# Fitting a nanobody to the helical surface of a DUF433 protein

This site on a bacterial DUF433 domain-containing protein posed a problem of mixed chemistry. Its helices displayed aromatic and aliphatic side chains close to both acidic and basic ones. A binder had to cover the oily surface while leaving each nearby charge with either water or a suitable partner.

Target sequence: MKSLDDHIEITSGICSGKPRIAGRRITVAHIAIWHERMGKCADEIAAEYDLTLADVYAALAYYFDHREEIDQSIQESEEFVKAFRQQTFSKLAEKLQEKRGN

Starting nanobody (VHH): QVQLVESGGGLVQPGGSLRLSCAASGFFIGDYLMNWVRQPPGKGLEWVSAIVMVTGKTYYADSVEGRFTIIRDNDKKMVYLQMTSLKTEDTAVYYCARVDLIERSFSGFFRKPEGQGTQVTVSS

Co-folded model of the target and the binder:
């Protein structure tokens, strides 16, 4: 009999140590975003990503027990995308202004 | 093994439309910010558009906003670029490229595209 904790793994070096579905690269944060922020029901998530309903509900239970930490991680990813866009724009500007070698 | 395969390019007249495709394999696309970049003739890489695969949030370079639409299909592991109102300055080789949002690293993003790219030529 599989315990609820068996659905979630935390492994140093995999997904940066973020909680994820056991044996998958799908994080608890992914499932929280799909369900809580995008309104996908558990059946839809399970079918779309080839997960069991037990996987999805275990991830949601884990999310609500660790909501502050996981919401902070989601915010950090959003800020990373913003930083990536700014750095991408700056690198293009620098390249266009680079002096040709003598 | 990671593969990104671009297709859908071609020759089109100014004002025309094309839809580019990026087929992804060998990785979980939901971890990524997927991007379109382009290399105009004789120039370096230029960022065009991006989509956060987990949320569907989109971003566009000023030069293409309103004309290009980036589209995801998680089920088919595809990203598309719908291009309309094409201009001669849109002529380039177009590549899809990925940024890992779990590892949060874009080192190497500007070195070399992972795929072969697809040529778009906008000419009268």
């Amino acid at each position: 009999m599989k315990s609820l904790d068996d659905h979630i793994e935390i492994t140093s070096g995999i997904c940066s140590g973020k909680p994820r579905i056991a044996g998958r690269r799908i994080t608890v944060a992914h499932i929280a975003i799909w369900h809580e922020r995008m309104g996908k029901c558990a059946d839809e998530i399970a079918a779309e990503y080839d997960l069991t309903l037990a996987d999805v509900y275990a991830a949601l239970a884990y999310y609500f027990d660790h909501r502050e930490e996981i919401d902070q991680s989601i915010q950090e990813s959003e800020e990373f995308v913003k930083a990536f866009r700014q750095q991408t724009f700056s690198k293009l500007a620098e390249k266009l202004q680079e002096k040709r070698g003598n | 093994q990671v593969q990104l395969v671009e297709s859908g390019g071609g020759l089109v007249q100014p004002g025309g439309s094309l839809r580019l495709s990026c087929a992804a394999s060998g990785f979980f696309i939901g971890d990524y910010l997927m991007n379109w970049v382009r290399q105009p003739p004789g120039k370096g890489l230029e960022w065009v558009s991006a989509i956060v695969m987990v949320t569907g949030k989109t971003y566009y370079a000023d030069s293409v906003e309103g004309r290009f639409t980036i589209i995801r299909d998680n089920d088919k592991k595809m990203v598309y670029l719908q291009m309309t109102s094409l201009k001669t300055e849109d002529t380039a080789v177009y590549y899809c490229a990925r940024v890992d949002l779990i590892e949060r690293s874009f080192s190497g993003f500007f070195r070399k595209p992972e795929g072969q790219g697809t040529q778009v030529t906008v000419s009268s």

Every structure and binding effect described here was predicted by computation, not measured. Residues are numbered sequentially along each chain, not by an antibody scheme. At each step, a script mutated the best design so far, called the current lead.

## 1. R104G

Binder R104, in the CDR3 loop, formed a salt bridge with target E76, hydrogen-bonded to S73 and S77, and lay against F80, with the like charge of K18 nearby. Summary for R104G: a large predicted setback. The mutant could not be placed reliably on the target. Glycine presumably gave up the side-chain interactions and loosened the loop.

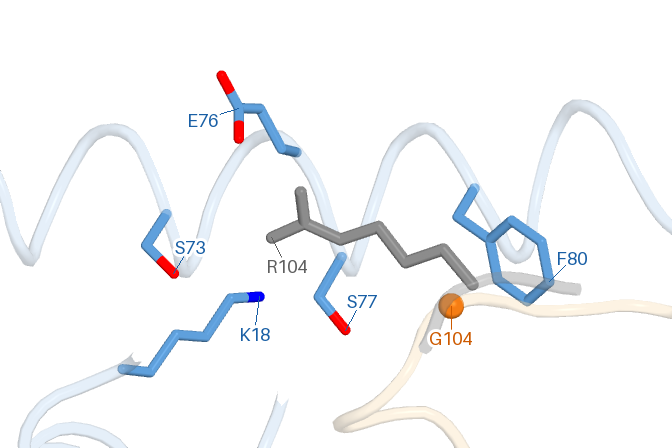
R104G beside target K18, S73, E76, S77 and F80, with the old side chain in gray, the new one in orange and target residues in blue. Each close-up shows one of several predicted models, with close polar atoms joined by dashes; only those that persist from model to model count as bonds in the text.

## 2. F28H and F110S

F28 in the binder's CDR1 touched target I26 and H30, while F110 in CDR3 touched target T88. In terms of predicted binding, F28H with F110S made the binder inferior to the current lead. No dependable complex emerged. Both mutations replaced a hydrophobic ring with something more polar, and either could have been responsible.

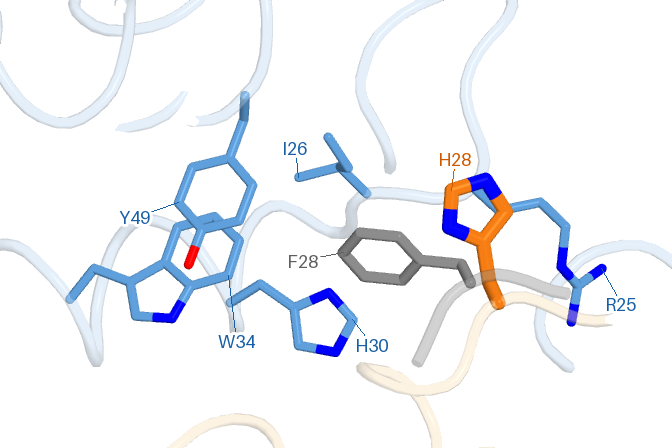
F28H with target R25, I26, H30, W34 and Y49.

## 3. F106M

Binder F106, in CDR3, rested against target F80, F84 and Q87. The short version for F106M: likely no change in binding. Methionine kept the contacts with both rings but not Q87, and binder V52 gained contact with target V81. A flexible hydrophobe seemed an adequate substitute, but the starting design remained the lead.

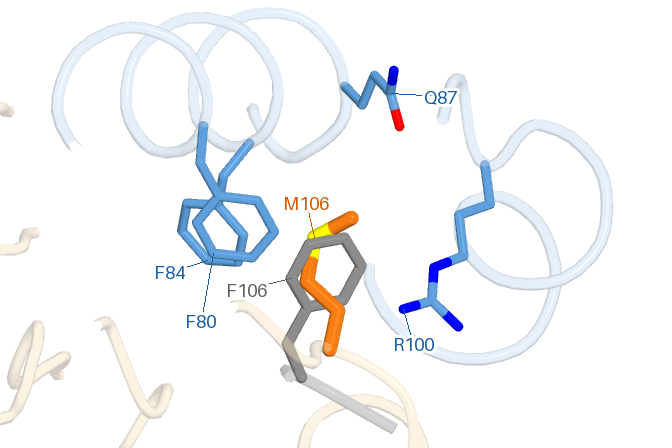
F106M with target F80, F84, Q87 and R100.

## 4. D31R and R104Q

Binder D31, in CDR1, formed a salt bridge with target R25 and a hydrogen bond with H30; binder R104 engaged target S73, E76, S77 and F80. Checked D31R with R104Q in silico; it looked like a binder downgrade. The binding geometry was uncertain. Each mutation removed the charge needed for a salt bridge, and binder R31 may also have repelled target R25, but their effects could not be separated.

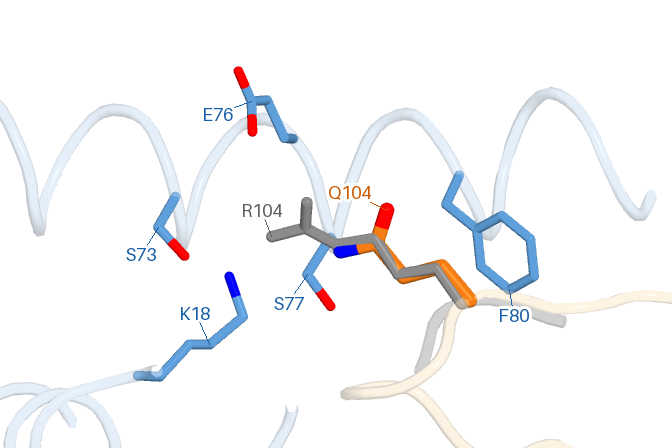
R104Q with target K18, S73, E76, S77 and F80.

## 5. T55D and D100S

Binder T55, in CDR2, only grazed target I33 and M38, and binder D100, in CDR3, was similarly marginal to target F80. Summary for T55D with D100S: a predicted improvement, and both were carried forward. The new side chains stayed just as peripheral, so direct contacts did not explain the gain.

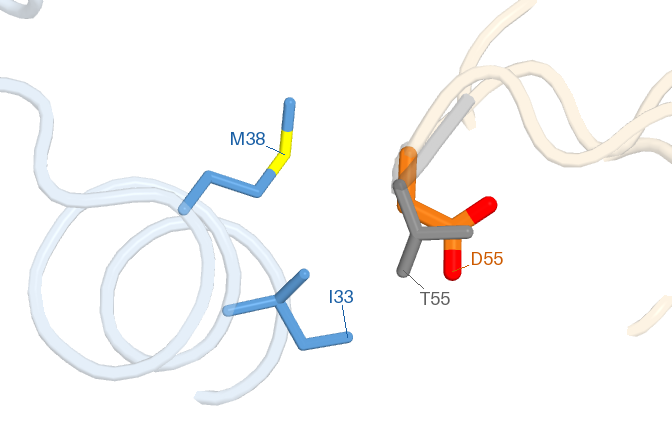
T55D with target I33 and M38.

## 6. L33V

L33, at the end of the binder's CDR1, leaned on target F84. In terms of modelled binding, L33V left the binder inferior to the current lead. Valine lost F84 and only brushed target V81. Binder W47 shifted from target T88 to F89, binder L101 lost a backbone hydrogen bond to target S77, and binder F106 lost target Q87. The shorter side chain probably underfilled its space and let the interface shift.

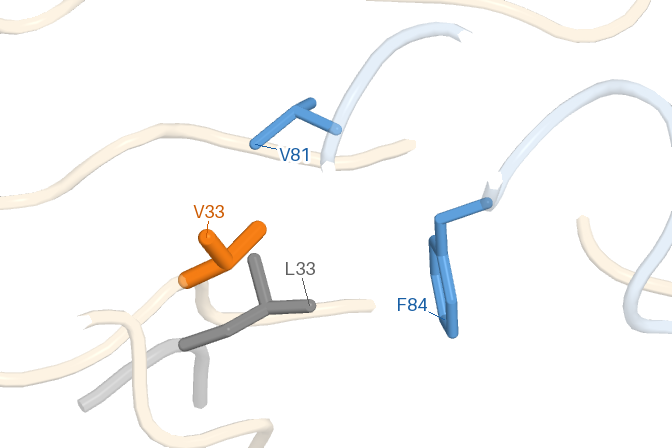
L33V with target V81 and F84.

## 7. F28G and L101Q

Binder F28 covered target R25, I26 and H30. Binder L101, in CDR3, lay against target F80 and V81 and made a backbone hydrogen bond to S77. The short version for F28G with L101Q: likely much worse binding. The prediction gave no trustworthy arrangement of the two proteins. Weakening both hydrophobic patches at once was a plausible cause, with each mutation's share unknown.

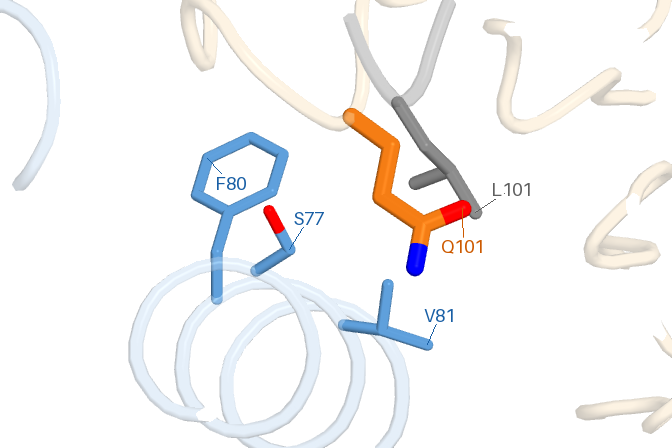
L101Q with target S77, F80 and V81.

## 8. L33Y and D55A

Binder L33 contacted target F84, while binder D55 sat at the fringe of target I33 and M38. Checked L33Y with D55A in silico; it looked like a major downgrade. No reliable binding mode was found. Tyrosine may have been too bulky for the space leucine filled, though losing the aspartate could also have mattered.

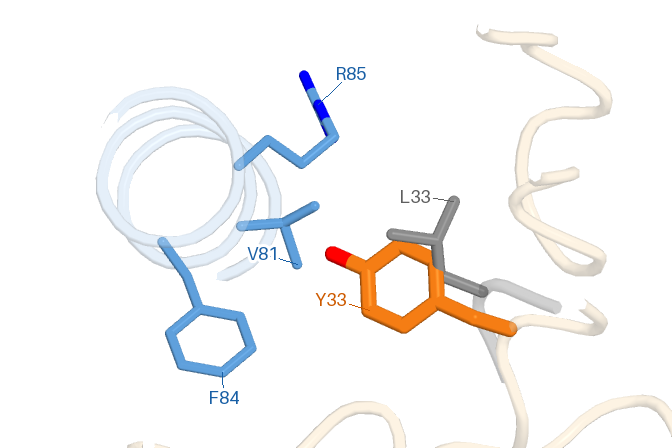
L33Y with target V81, F84 and R85.

## 9. Y59D

Binder Y59, on the strand following CDR2, lay across target V81 and R85. Summary for Y59D: a computed improvement, and the new lead. Aspartate gave up V81 but stayed against R85 and formed a salt bridge with it, while the backbone of binder Y60 gained a hydrogen bond to the same arginine. Pairing with that charge was apparently worth more than the ring's coverage.

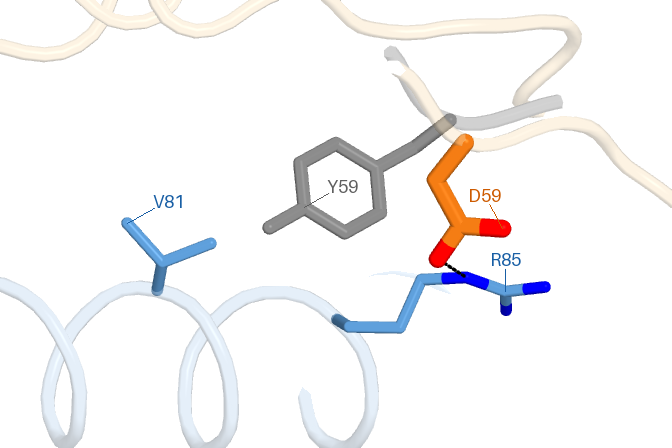
Y59D with target V81 and R85.

## 10. D55T

This mutation restored the original threonine at binder position 55, where aspartate made only glancing contact with target I33 and M38. In terms of binding the target, D55T was predicted to fall below the current lead. Threonine actually made closer contact with M38, so lost packing was not the explanation. The result suggested that aspartate had contributed in step 5, perhaps through its charge or its influence on the loop's shape.

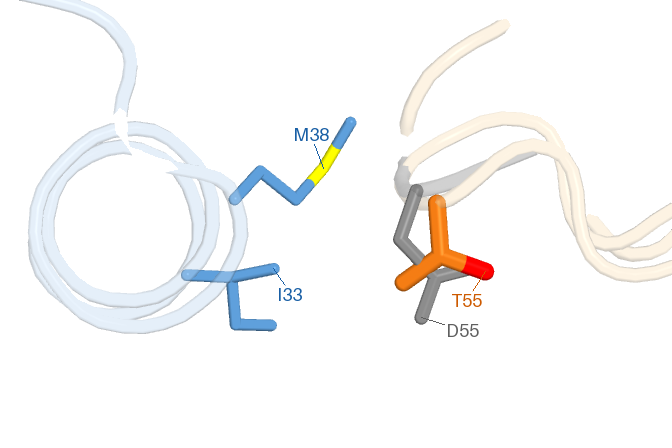
D55T with target I33 and M38.

## 11. N35M and D55V

Binder N35, just after CDR1, touched target F84, and binder D55 skirted target I33 and M38. The short version for N35M with D55V: likely far worse binding. The modelled complex was too uncertain to interpret. The result fitted a preference for aspartate at position 55, but a longer side chain at 35 could have added to the cost.

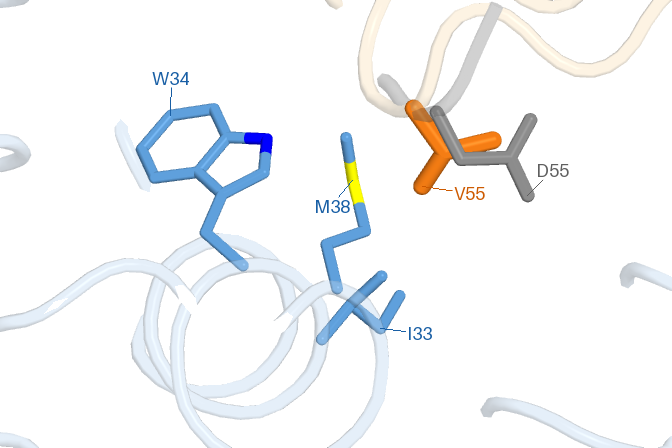
D55V with target I33, W34 and M38.

## 12. R104P

Binder R104 still lay against target F80, with its salt bridge to E76 and hydrogen bonds to S73 and S77. Checked R104P in silico; it looked like a downgrade. Proline retained only F80. Binder N35 also lost target F84, and binder L101 lost its backbone hydrogen bond to target S77. Nonpolar contact alone seemed unable to replace arginine's polar network.

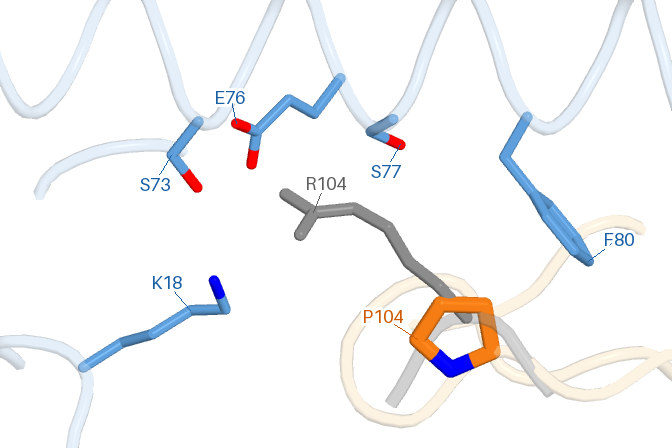
R104P with target K18, S73, E76, S77 and F80.

## 13. F109H

F109, late in the binder's CDR3, met the ring of target F84. Summary for F109H: a predicted setback. Histidine still reached F84, although binder F106 lost contact with target Q87. A smaller, more polar ring was probably a poorer partner for this hydrophobic surface, even with the contact preserved.

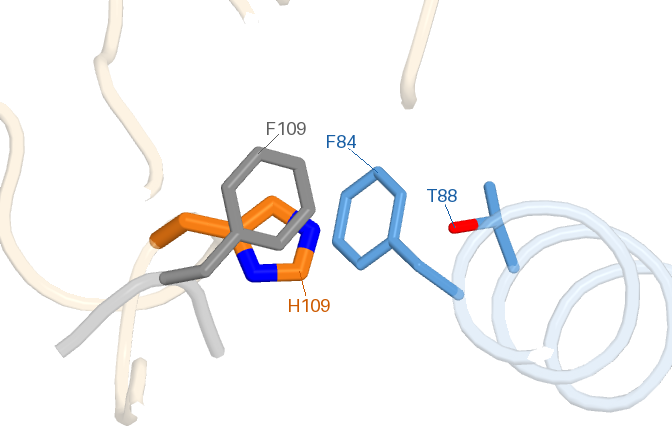
F109H with target F84 and T88.

## 14. R104W

This step put tryptophan in place of the binder arginine that engaged target S73, E76, S77 and F80. In terms of predicted binding, R104W made the binder far inferior to the current lead. No convincing placement on the target remained. Like glycine and proline, tryptophan could not form the salt bridge, which suggested that bulk was no substitute for charge and hydrogen-bonding reach.

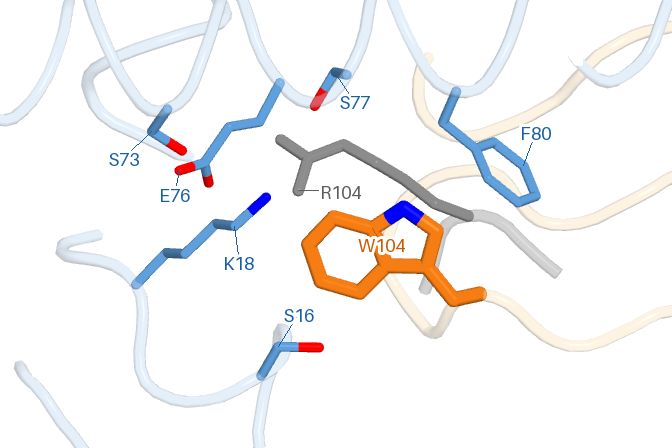
R104W with target S16, K18, S73, E76, S77 and F80.

## 15. G30L

Binder G30, in CDR1, hydrogen-bonded through its backbone to target H30. The short version for G30L: likely better binding, and the mutation joined the lead. Leucine settled against target W34 and Y49, while the backbone hydrogen bond disappeared, as did the contact between binder I102 and target C15. Covering the aromatic pair presumably outweighed those losses.

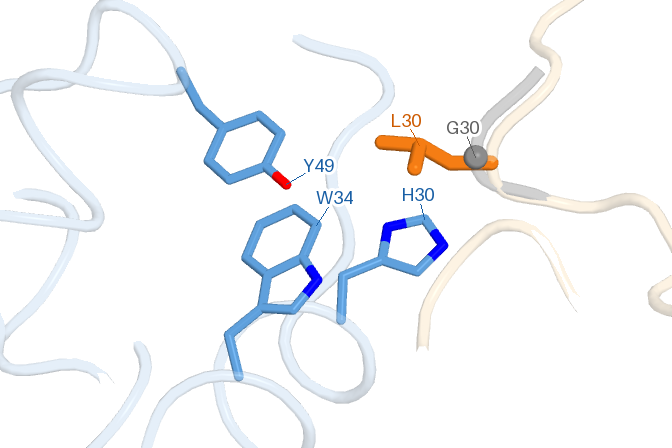
G30L with target H30, W34 and Y49.

## 16. N35M and D59Y

Binder N35 sat against target F84, and binder D59 held its salt bridge with target R85. Checked N35M with D59Y in silico; it looked like a binder downgrade. Methionine kept F84, and tyrosine touched target V81 and R85 without the charge pairing. Binder W47, F106 and F110 lost target T88, Q87 and K91, respectively. Undoing step 9 probably contributed, but the effect of N35M was not isolated.

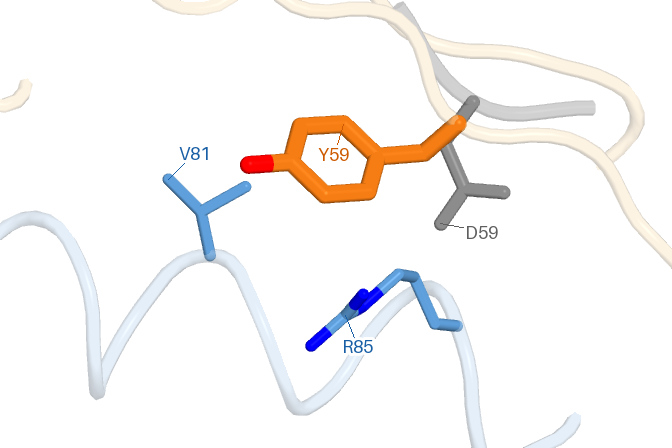
D59Y with target V81 and R85.

## 17. D31I and D59Y

In the current lead, binder D31 hydrogen-bonded to target H30, and binder D59 paired with target R85. Summary for D31I with D59Y: a large computed setback. Isoleucine scarcely reached H30, and tyrosine again traded the salt bridge for contact with target V81 and R85. Binder I102 regained target C15, apparently too little to offset the loss of both polar interactions.

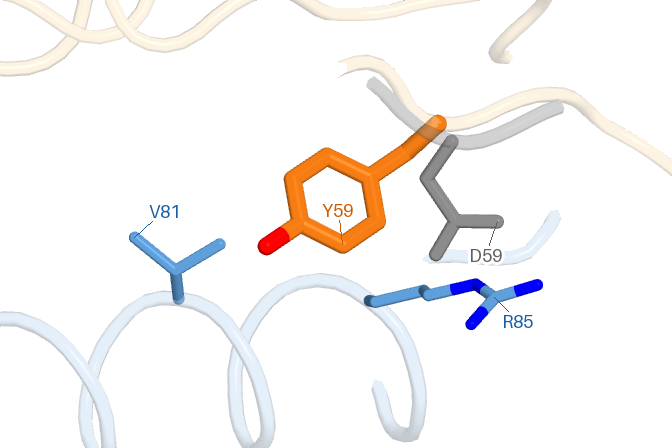
D59Y beside target V81 and R85.

## 18. V52L

Binder V52, in CDR2, rested on target V81. In terms of predicted binding, V52L left the binder on par with the current lead, which was retained. Leucine only skimmed V81; binder D55 gained contact with target M38, and binder F28 lost target H30. These small rearrangements may have offset one another.

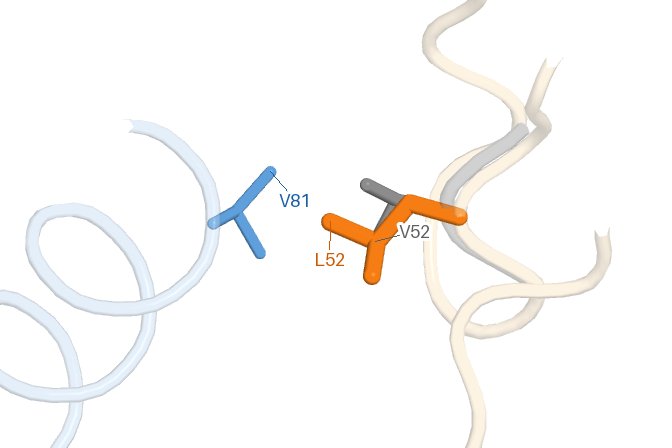
V52L with target V81.

## 19. S105N

Binder S105, in CDR3, had only a faint contact with target F80. The short version for S105N: likely no change in binding, and the lead stayed as it was. Asparagine was equally marginal to F80, suggesting that neither polar side chain contributed much to the interface.

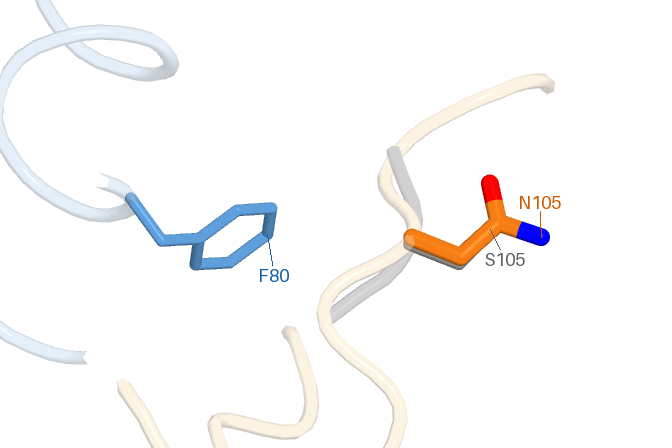
S105N with target F80.

## The final design and what the predictions favored

The best design was the lead from step 15, carrying G30L, T55D, Y59D and D100S. It was predicted to bind far better than the starting nanobody, and its interface was modelled with confidence.

Final sequence: QVQLVESGGGLVQPGGSLRLSCAASGFFILDYLMNWVRQPPGKGLEWVSAIVMVDGKTDYADSVEGRFTIIRDNDKKMVYLQMTSLKTEDTAVYYCARVSLIERSFSGFFRKPEGQGTQVTVSS

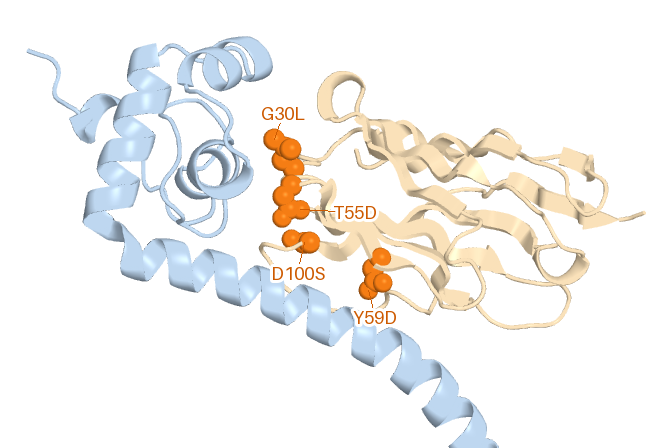
The whole final complex, with the target in pale blue, the binder in pale orange and the side chains that differ from the start as orange spheres.

The predictions favored hydrophobic cover over target F80, V81 and F84, supplied mainly by binder L33, W47, V52, V99, L101, F106 and F109. Leucine was preferred to valine at 33, and phenylalanine to histidine at 109, while methionine at 106 and leucine at 52 were tolerated. A second patch, around target I26, H30, I33, W34 and Y49, was covered by binder F28, L30 and V54, with leucine preferred to glycine at 30.

Around these patches, the predictions favored matched charges and hydrogen bonds: arginine at binder position 104 for target E76, S73 and S77, and aspartate at binder position 59 for target R85. Binder D31 bonded to target H30, though it was never mutated alone, and the salt bridge from binder K57 to target E78 went untested. Aspartate was preferred to threonine at binder position 55 for reasons the contacts did not reveal, and the separate value of binder S100 remained unknown.

The changes to avoid, on these predictions, were replacing binder R104, giving up the aspartates at 55 or 59, and making L33 shorter or F109 more polar where they met target F84.